Editing a minibinder against a bacterial tyrosine phosphatase

A tryptophan, met by a helix and a loop of the binder, was the most distinctive residue of this site. It belonged to the target, a protein-tyrosine-phosphatase from Alphaproteobacteria, and the binder was a 93-residue minibinder. All structures and changes in binding were computed, not measured.

Target sequence: MIRSILVVCVGNVCRSPVGERLLSKRLSGVEVTSAGIAALVGKPADGTMTEVATDHGLSLDGHLARQFTAEIGAGAELILVMEPGHKREIARMAPELTGRMMLFDQWTGSKGIADPYRHPRESHETAFDQLTAAADAWAARLAPGGNQ

Starting binder: NKKKNLTLEELRKEAPDYEEDEEDENSPEYRFIRIKWKLMELMAKPNIDIKEMEELLEEAKELIEKYGLDAFFLDVAREFYKEAKEVLEKAKQ

A model of the two together, with the target as the first chain:
Amino acid sequence: MIRSILVVCVGNVCRSPVGERLLSKRLSGVEVTSAGIAALVGKPADGTMTEVATDHGLSLDGHLARQFTAEIGAGAELILVMEPGHKREIARMAPELTGRMMLFDQWTGSKGIADPYRHPRESHETAFDQLTAAADAWAARLAPGGNQ
Amino acid sequence: NKKKNLTLEELRKEAPDYEEDEEDENSPEYRFIRIKWKLMELMAKPNIDIKEMEELLEEAKELIEKYGLDAFFLDVAREFYKEAKEVLEKAKQ
Repeated sequence: MIRSILVVCVGNVCRSPVGERLLSKRLSGVEVTSAGIAALVGKPADGTMTEVATDHGLSLDGHLARQFTAEIGAGAELILVMEPGHKREIARMAPELTGRMMLFDQWTGSKGIADPYRHPRESHETAFDQLTAAADAWAARLAPGGNQ
Repeated sequence: NKKKNLTLEELRKEAPDYEEDEEDENSPEYRFIRIKWKLMELMAKPNIDIKEMEELLEEAKELIEKYGLDAFFLDVAREFYKEAKEVLEKAKQ
């Protein structure tokens, strides 16, 4: 049973905070966190993405970006990355984590979810919809049943 | 209803096959990611290799100024460059 998930994007301000919160809402009993492979450390979630998430009923309040490290990755049983190149780069730095990494959109296209940072709101809406569909597909496979 | 509680091994077995389009690993963005990680490793050591850090910072500066990093990476690179430069200058004192 997977009890810890790390969601990774580049900056940890758009895609991975959303992915983290979407999965956290869907997966009771699972610790879901996020990080960035080149993070804007200490920054809150992106303003445009925060507005998009809020309009869809998801709060990003309290999020602060943090840098992915091998130690952070080692603390998670499953690591979900936003693009295939992110998987390659993490494997280059920490090859022991390779077996734990899958795409966030593994079940919903496996092409990666494009970075909406500093693109128009429409790009953020597209990424949000992709993250939602992907999170639903993960929850369908990982949701703990009623324990009993 | 059937309990869904797949293990990592089961997930990997069920994952659909797909062809990956590999982004150019030598793009300025991926080069910056690797430089940042190398600098972070150096900065974590008790004794910073000054020459190696200077060389990596010069490469980072070149990426910022000459290679057309996208807006996100420029934001990250400029902030990190400033931070790492301060660490280097303190180490040289």

That tryptophan was the target's Trp107. Each variant was made from the running best, initially the starting binder, and compared with it. Edits were carried forward only when a variant became the new running best.

Variant 1. In the binder's third helix, Trp37 went to Met and Met40 to Leu. Trp37 had hydrogen-bonded to the backbone of target Ile37 and rested against Ile37, Phe68, Glu89 and Met93; Met40 had touched target Gln67. Where these edits were made, predicted affinity was preserved. Leu40 still met Gln67, but Met37 kept only Met93. New contacts elsewhere, including a hydrogen bond from binder Tyr30 to target Glu83, may have compensated.

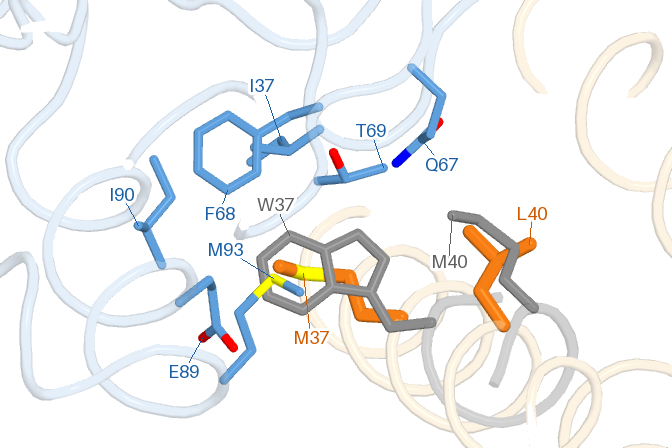
Trp37 to Met and Met40 to Leu near target Ile37, Gln67 and Met93, with old side chains gray, new ones orange and target residues blue. Dashes in these pictures mark polar contacts in a single prediction; the text follows the consensus of the predictions, so the two can differ.

Variant 2. Binder Glu25, in the second helix, went to Pro. The glutamate had lain against target Arg88 and formed salt bridges with Arg88 and Arg92. Taken on its own, the edit appeared binding-neutral in the prediction. Pro25 still touched Arg88, and binder Ala71 reached target Arg118. The salt bridges apparently contributed little, as is common when water competes for the charges.

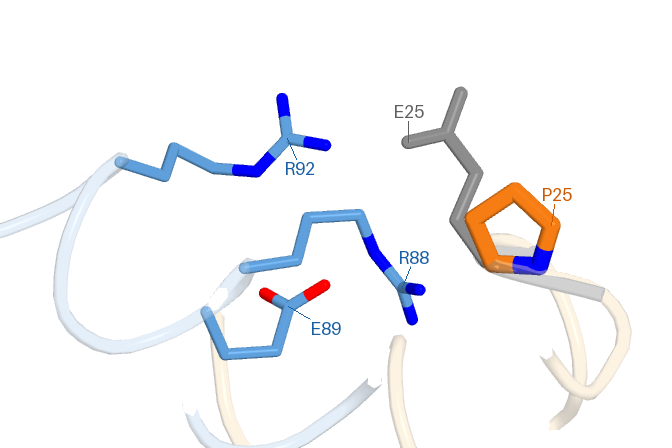
Glu25 to Pro beside target Arg88, Glu89 and Arg92.

Variant 3. Binder Ala15 went to Gly and Glu25 to Asp. The loop alanine had nestled against target Gln106 and Trp107, while Glu25 had paired with Arg88 and Arg92. Once this variant was adopted, the binder was predicted to bind more loosely. Gly15 only grazed Trp107, which binder Glu14 also left. Asp25 kept Arg92 but sat near the like-charged target Glu89. Lost packing, repulsion or both could have been responsible.

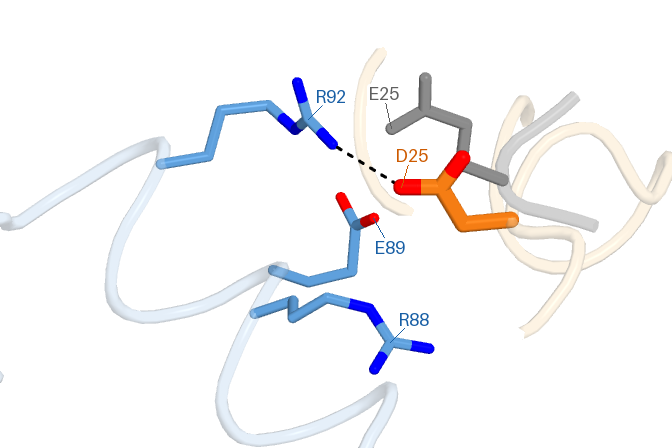
Glu25 to Asp beside target Arg88, Glu89 and Arg92.

Variant 4. In the binder's N-terminal loop, Lys2 went to Pro and Leu6 to Met. Lys2 had made no lasting contact; Leu6 had leaned on target Arg141 and shared a backbone hydrogen bond with it. With these edits, computed affinity climbed, and the variant became the running best. Met6 kept both interactions, and Pro2 joined it against Arg141. Proline may have stiffened the loop while removing a positive charge near the arginine, but neither edit was tested alone.

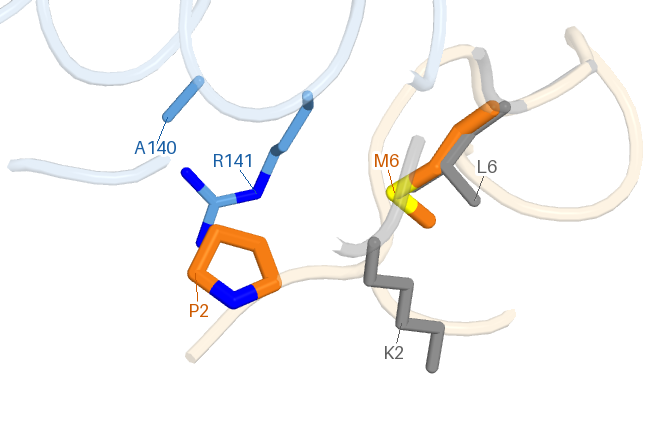
Lys2 to Pro and Leu6 to Met beside target Ala140 and Arg141.

Variant 5. Binder Glu25 went to Ile and Lys36, in the third helix, to Glu. Glu25 had touched target Arg88 and paired with Arg92. Lys36 had lain against target Ala38 and hydrogen-bonded to Gln67 and the Ala39 backbone. Together, the edits appeared to disfavor predicted binding. Ile25 retained only Arg88, and Glu36 only Ala38. A carboxylate cannot donate hydrogen bonds as lysine does, a plausible cause, though the edits were not separated.

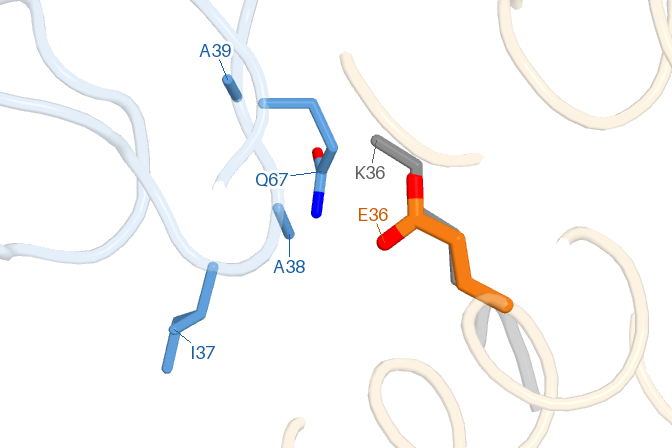
Lys36 to Glu beside target Ala38, Ala39 and Gln67.

Variant 6. Binder Tyr18 went to Phe and Arg34 to Ala. The loop tyrosine had touched target Pro84 and Leu103 and hydrogen-bonded to Lys87. Arg34, in the third helix, had lain along target Glu89 and the like-charged Arg92, forming a salt bridge with Glu89. This variant was expected to hold the target more loosely. Phe18 kept its packing but lost the hydrogen bond, and Ala34 scarcely reached Glu89. Either loss could have mattered.

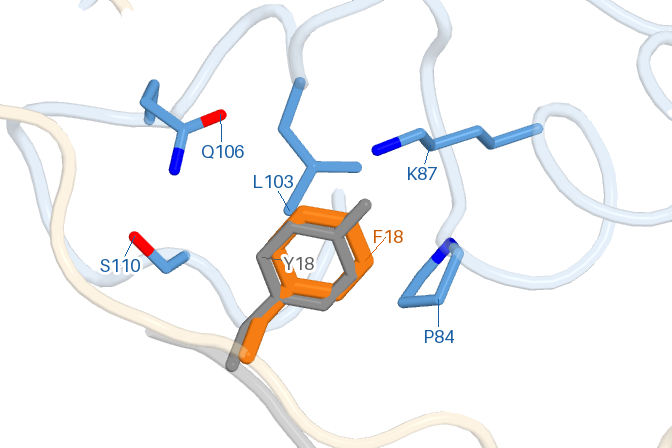
Tyr18 to Phe among target Pro84, Lys87 and Leu103.

Variant 7. Binder Lys36, which had engaged target Ala38, Ala39 and Gln67, went to Ala. Where this edit was made, modelled affinity slipped. Ala36 had no stable partner, and binder Tyr18 lost its bond to target Lys87. Together with variant 5, this suggested that position 36 needed both length and a hydrogen-bond donor.

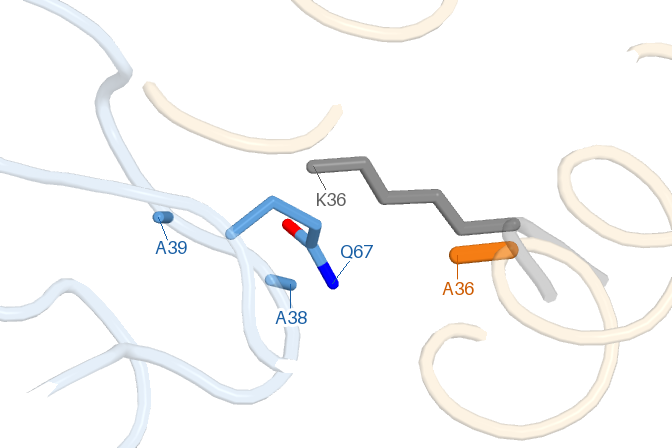
Lys36 to Ala beside target Ala38, Ala39 and Gln67.

Variant 8. Binder Ala15, against target Gln106 and Trp107, went to Val. By itself, the edit was predicted to be binding-neutral. Val15 kept both partners, but the neighboring Pro16 lost its hold on them. Salt bridges from binder Glu19 to target Lys87 and binder Asp21 to target Arg88 appeared, perhaps offsetting that loss.

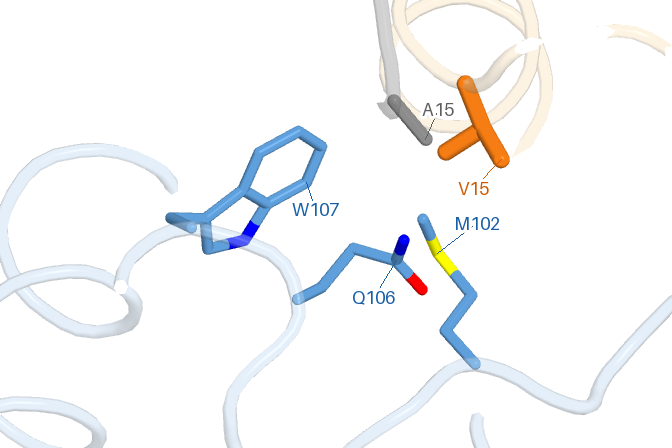
Ala15 to Val beside target Met102, Gln106 and Trp107.

Variant 9. Binder Pro16 and Glu25 both went to Ile. The loop proline had rested on target Gln106 and Trp107, with a backbone hydrogen bond to Gln106; Glu25 had contacted Arg88 and Arg92. With this variant adopted, the binder was predicted to bind more loosely. Ile16 kept only the hydrogen bond, and Ile25 hardly met either arginine. Proline's ring may have shaped the loop for packing, although either edit could have caused the decline.

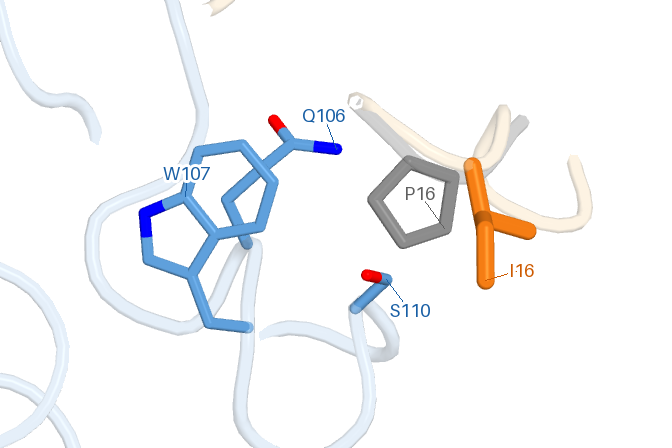
Pro16 to Ile beside target Gln106, Trp107 and Ser110.

Variant 10. Binder Met6 went to Ala and Tyr18 to Ile. Met6 had lain against target Arg141, and Tyr18 had contacted Pro84, Lys87 and Leu103. Where both edits were made, computed affinity fell. Ala6 kept just its backbone bond to Arg141, while Ile18 touched Leu103 and Gln106 but left Pro84 and Lys87. Both replacements were shorter, so lost reach was a likely explanation.

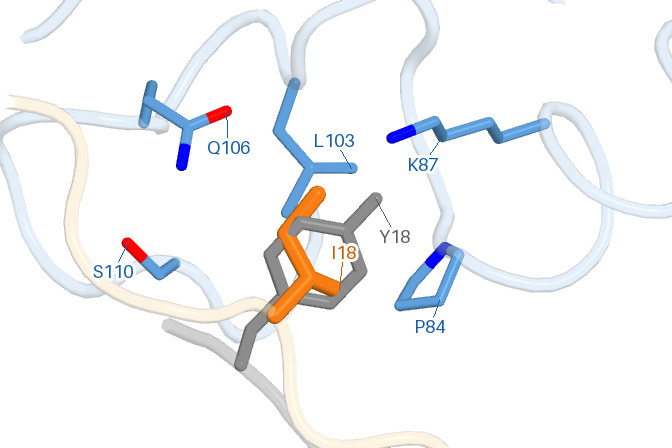
Tyr18 to Ile among target Pro84, Lys87, Leu103 and Gln106.

Variant 11. Binder Pro16 went to Gly and Tyr30, in the third helix, to Ala. Pro16 had met target Gln106 and Trp107; Tyr30 had covered Gly85, His86 and Glu89. Taken together, the edits disfavored predicted binding. Gly16 lost its partners, Ala30 only brushed Glu89, and binder Tyr18 came away from target Pro84, Lys87 and Leu103. A more flexible loop and a missing aromatic ring may both have contributed.

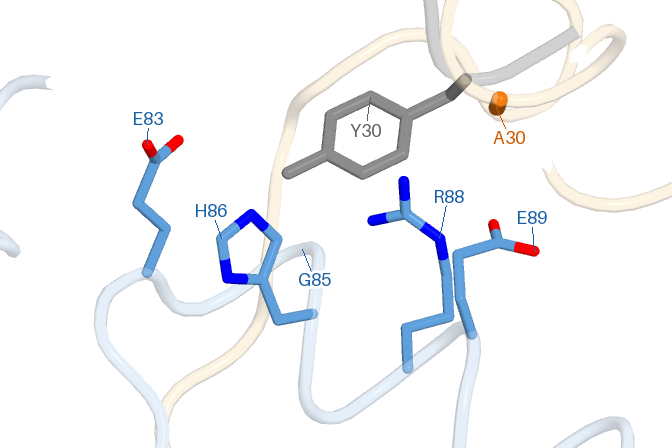
Tyr30 to Ala beside target Gly85, His86 and Glu89.

Variant 12. Binder Phe72, in the fifth helix, went to Met. Its ring had sat among target Val10, Gly11, Leu40 and Tyr117. With this edit, the binder was predicted to bind more tightly, and the variant became the running best. Met72 kept the same partners, while binder Asp75 settled against Tyr117 and binder Glu79 regained a salt bridge with target Lys43. The flexible methionine may have let the helix seat more snugly.

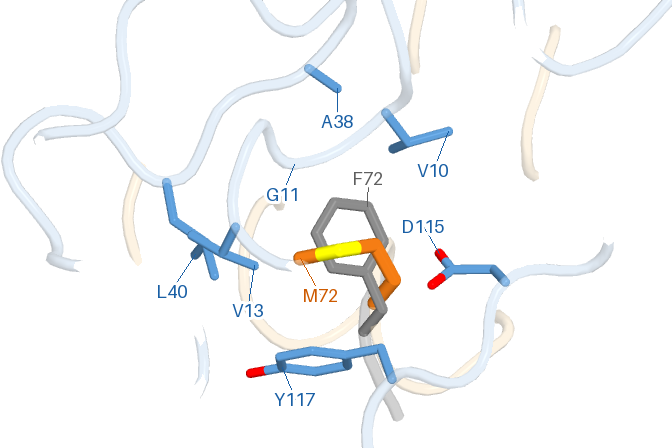
Phe72 to Met among target Val10, Gly11, Leu40 and Tyr117.

Variant 13. Binder Tyr30, lying over target Gly85, His86 and Glu89, went to Glu. Where this edit was made, predicted affinity dropped. Glu30 gained a salt bridge with target Arg88, but left Gly85 and His86 and pressed a negative charge against Glu89. As with the alanine in variant 11, losing the ring's broad surface was probably costly.

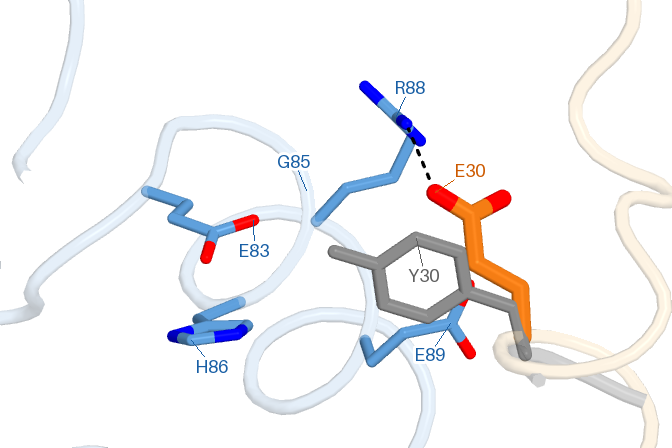
Tyr30 to Glu beside target Gly85, His86, Arg88 and Glu89.

Variant 14. Binder Trp37 went to Met and Glu79, in the fifth helix, to Asp. Trp37 had touched target Ile37, Ile90 and Met93 and bonded to the Ile37 backbone; Glu79 had paired with target Lys43. In combination, the edits appeared to disfavor computed binding. Asp79 kept its salt bridge, but Met37 reached only Met93, and binder Met72 left target Val10. The contacts pointed toward position 37 without proving it responsible.

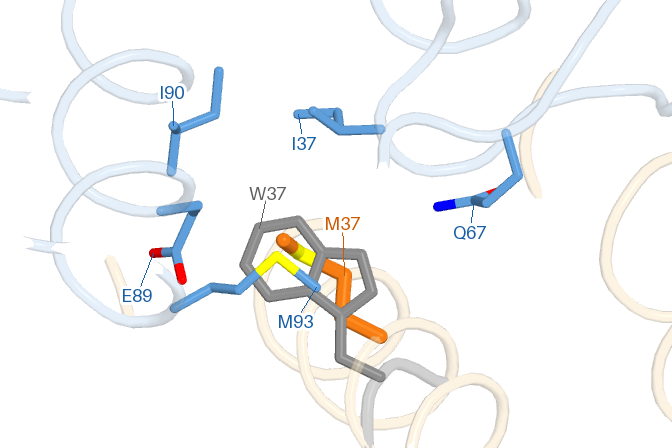
Trp37 to Met beside target Ile37, Ile90 and Met93.

Variant 15. Binder Trp37, held against target Ile37, Ile90 and Met93, went to Met alone. This variant was predicted to bind the target more loosely. Met37 again kept only Met93, giving up the indole's hydrogen bond and much of its packing, the probable cause. Variant 1 had tolerated the same edit, but alongside Leu40 and in the starting binder, so the cost seemed to depend on context.

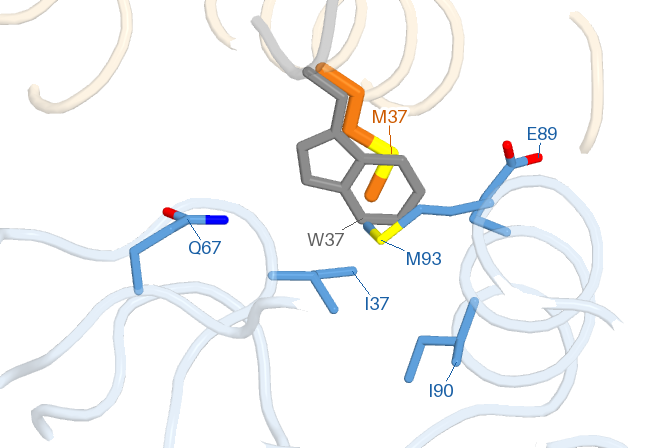
Trp37 to Met near target Ile37, Glu89, Ile90 and Met93.

The overall best was variant 12, carrying Lys2 to Pro, Leu6 to Met and Phe72 to Met. It was predicted to bind far better than the starting binder, and its interface was modelled with confidence.

Final binder: NPKKNMTLEELRKEAPDYEEDEEDENSPEYRFIRIKWKLMELMAKPNIDIKEMEELLEEAKELIEKYGLDAMFLDVAREFYKEAKEVLEKAKQ

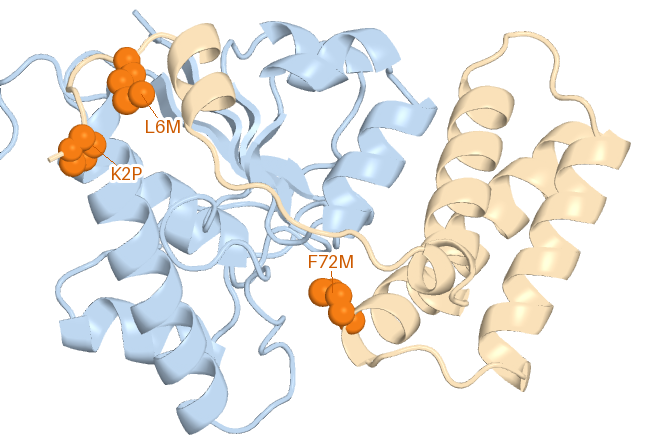
The final complex, with the target pale blue, the binder pale orange and side chains that differ from the start as orange spheres.

The predictions favored a binder that combined broad packing with well-placed hydrogen-bond donors. The clearest evidence came from single edits: Tyr30 over target Gly85 and His86, a long donor such as Lys36 toward Gln67, Trp37 against Ile37, Ile90 and Met93, and flexible, hydrophobic Met72 among Val10, Gly11, Leu40 and Tyr117. Paired edits gave more tentative support to binder Pro2 and Met6 against target Arg141, Pro16 on Trp107, Tyr18 by Pro84 and Leu103, and Arg34 opposite Glu89. Binder position 15 accepted Ala or Val, and position 25 accepted Pro in place of its salt-bridging glutamate. The predictions argued for avoiding glycine in the loop facing target Trp107, added acidic groups close to target Glu89, and shorter side chains at binder positions 30, 36 and, in most settings, 37.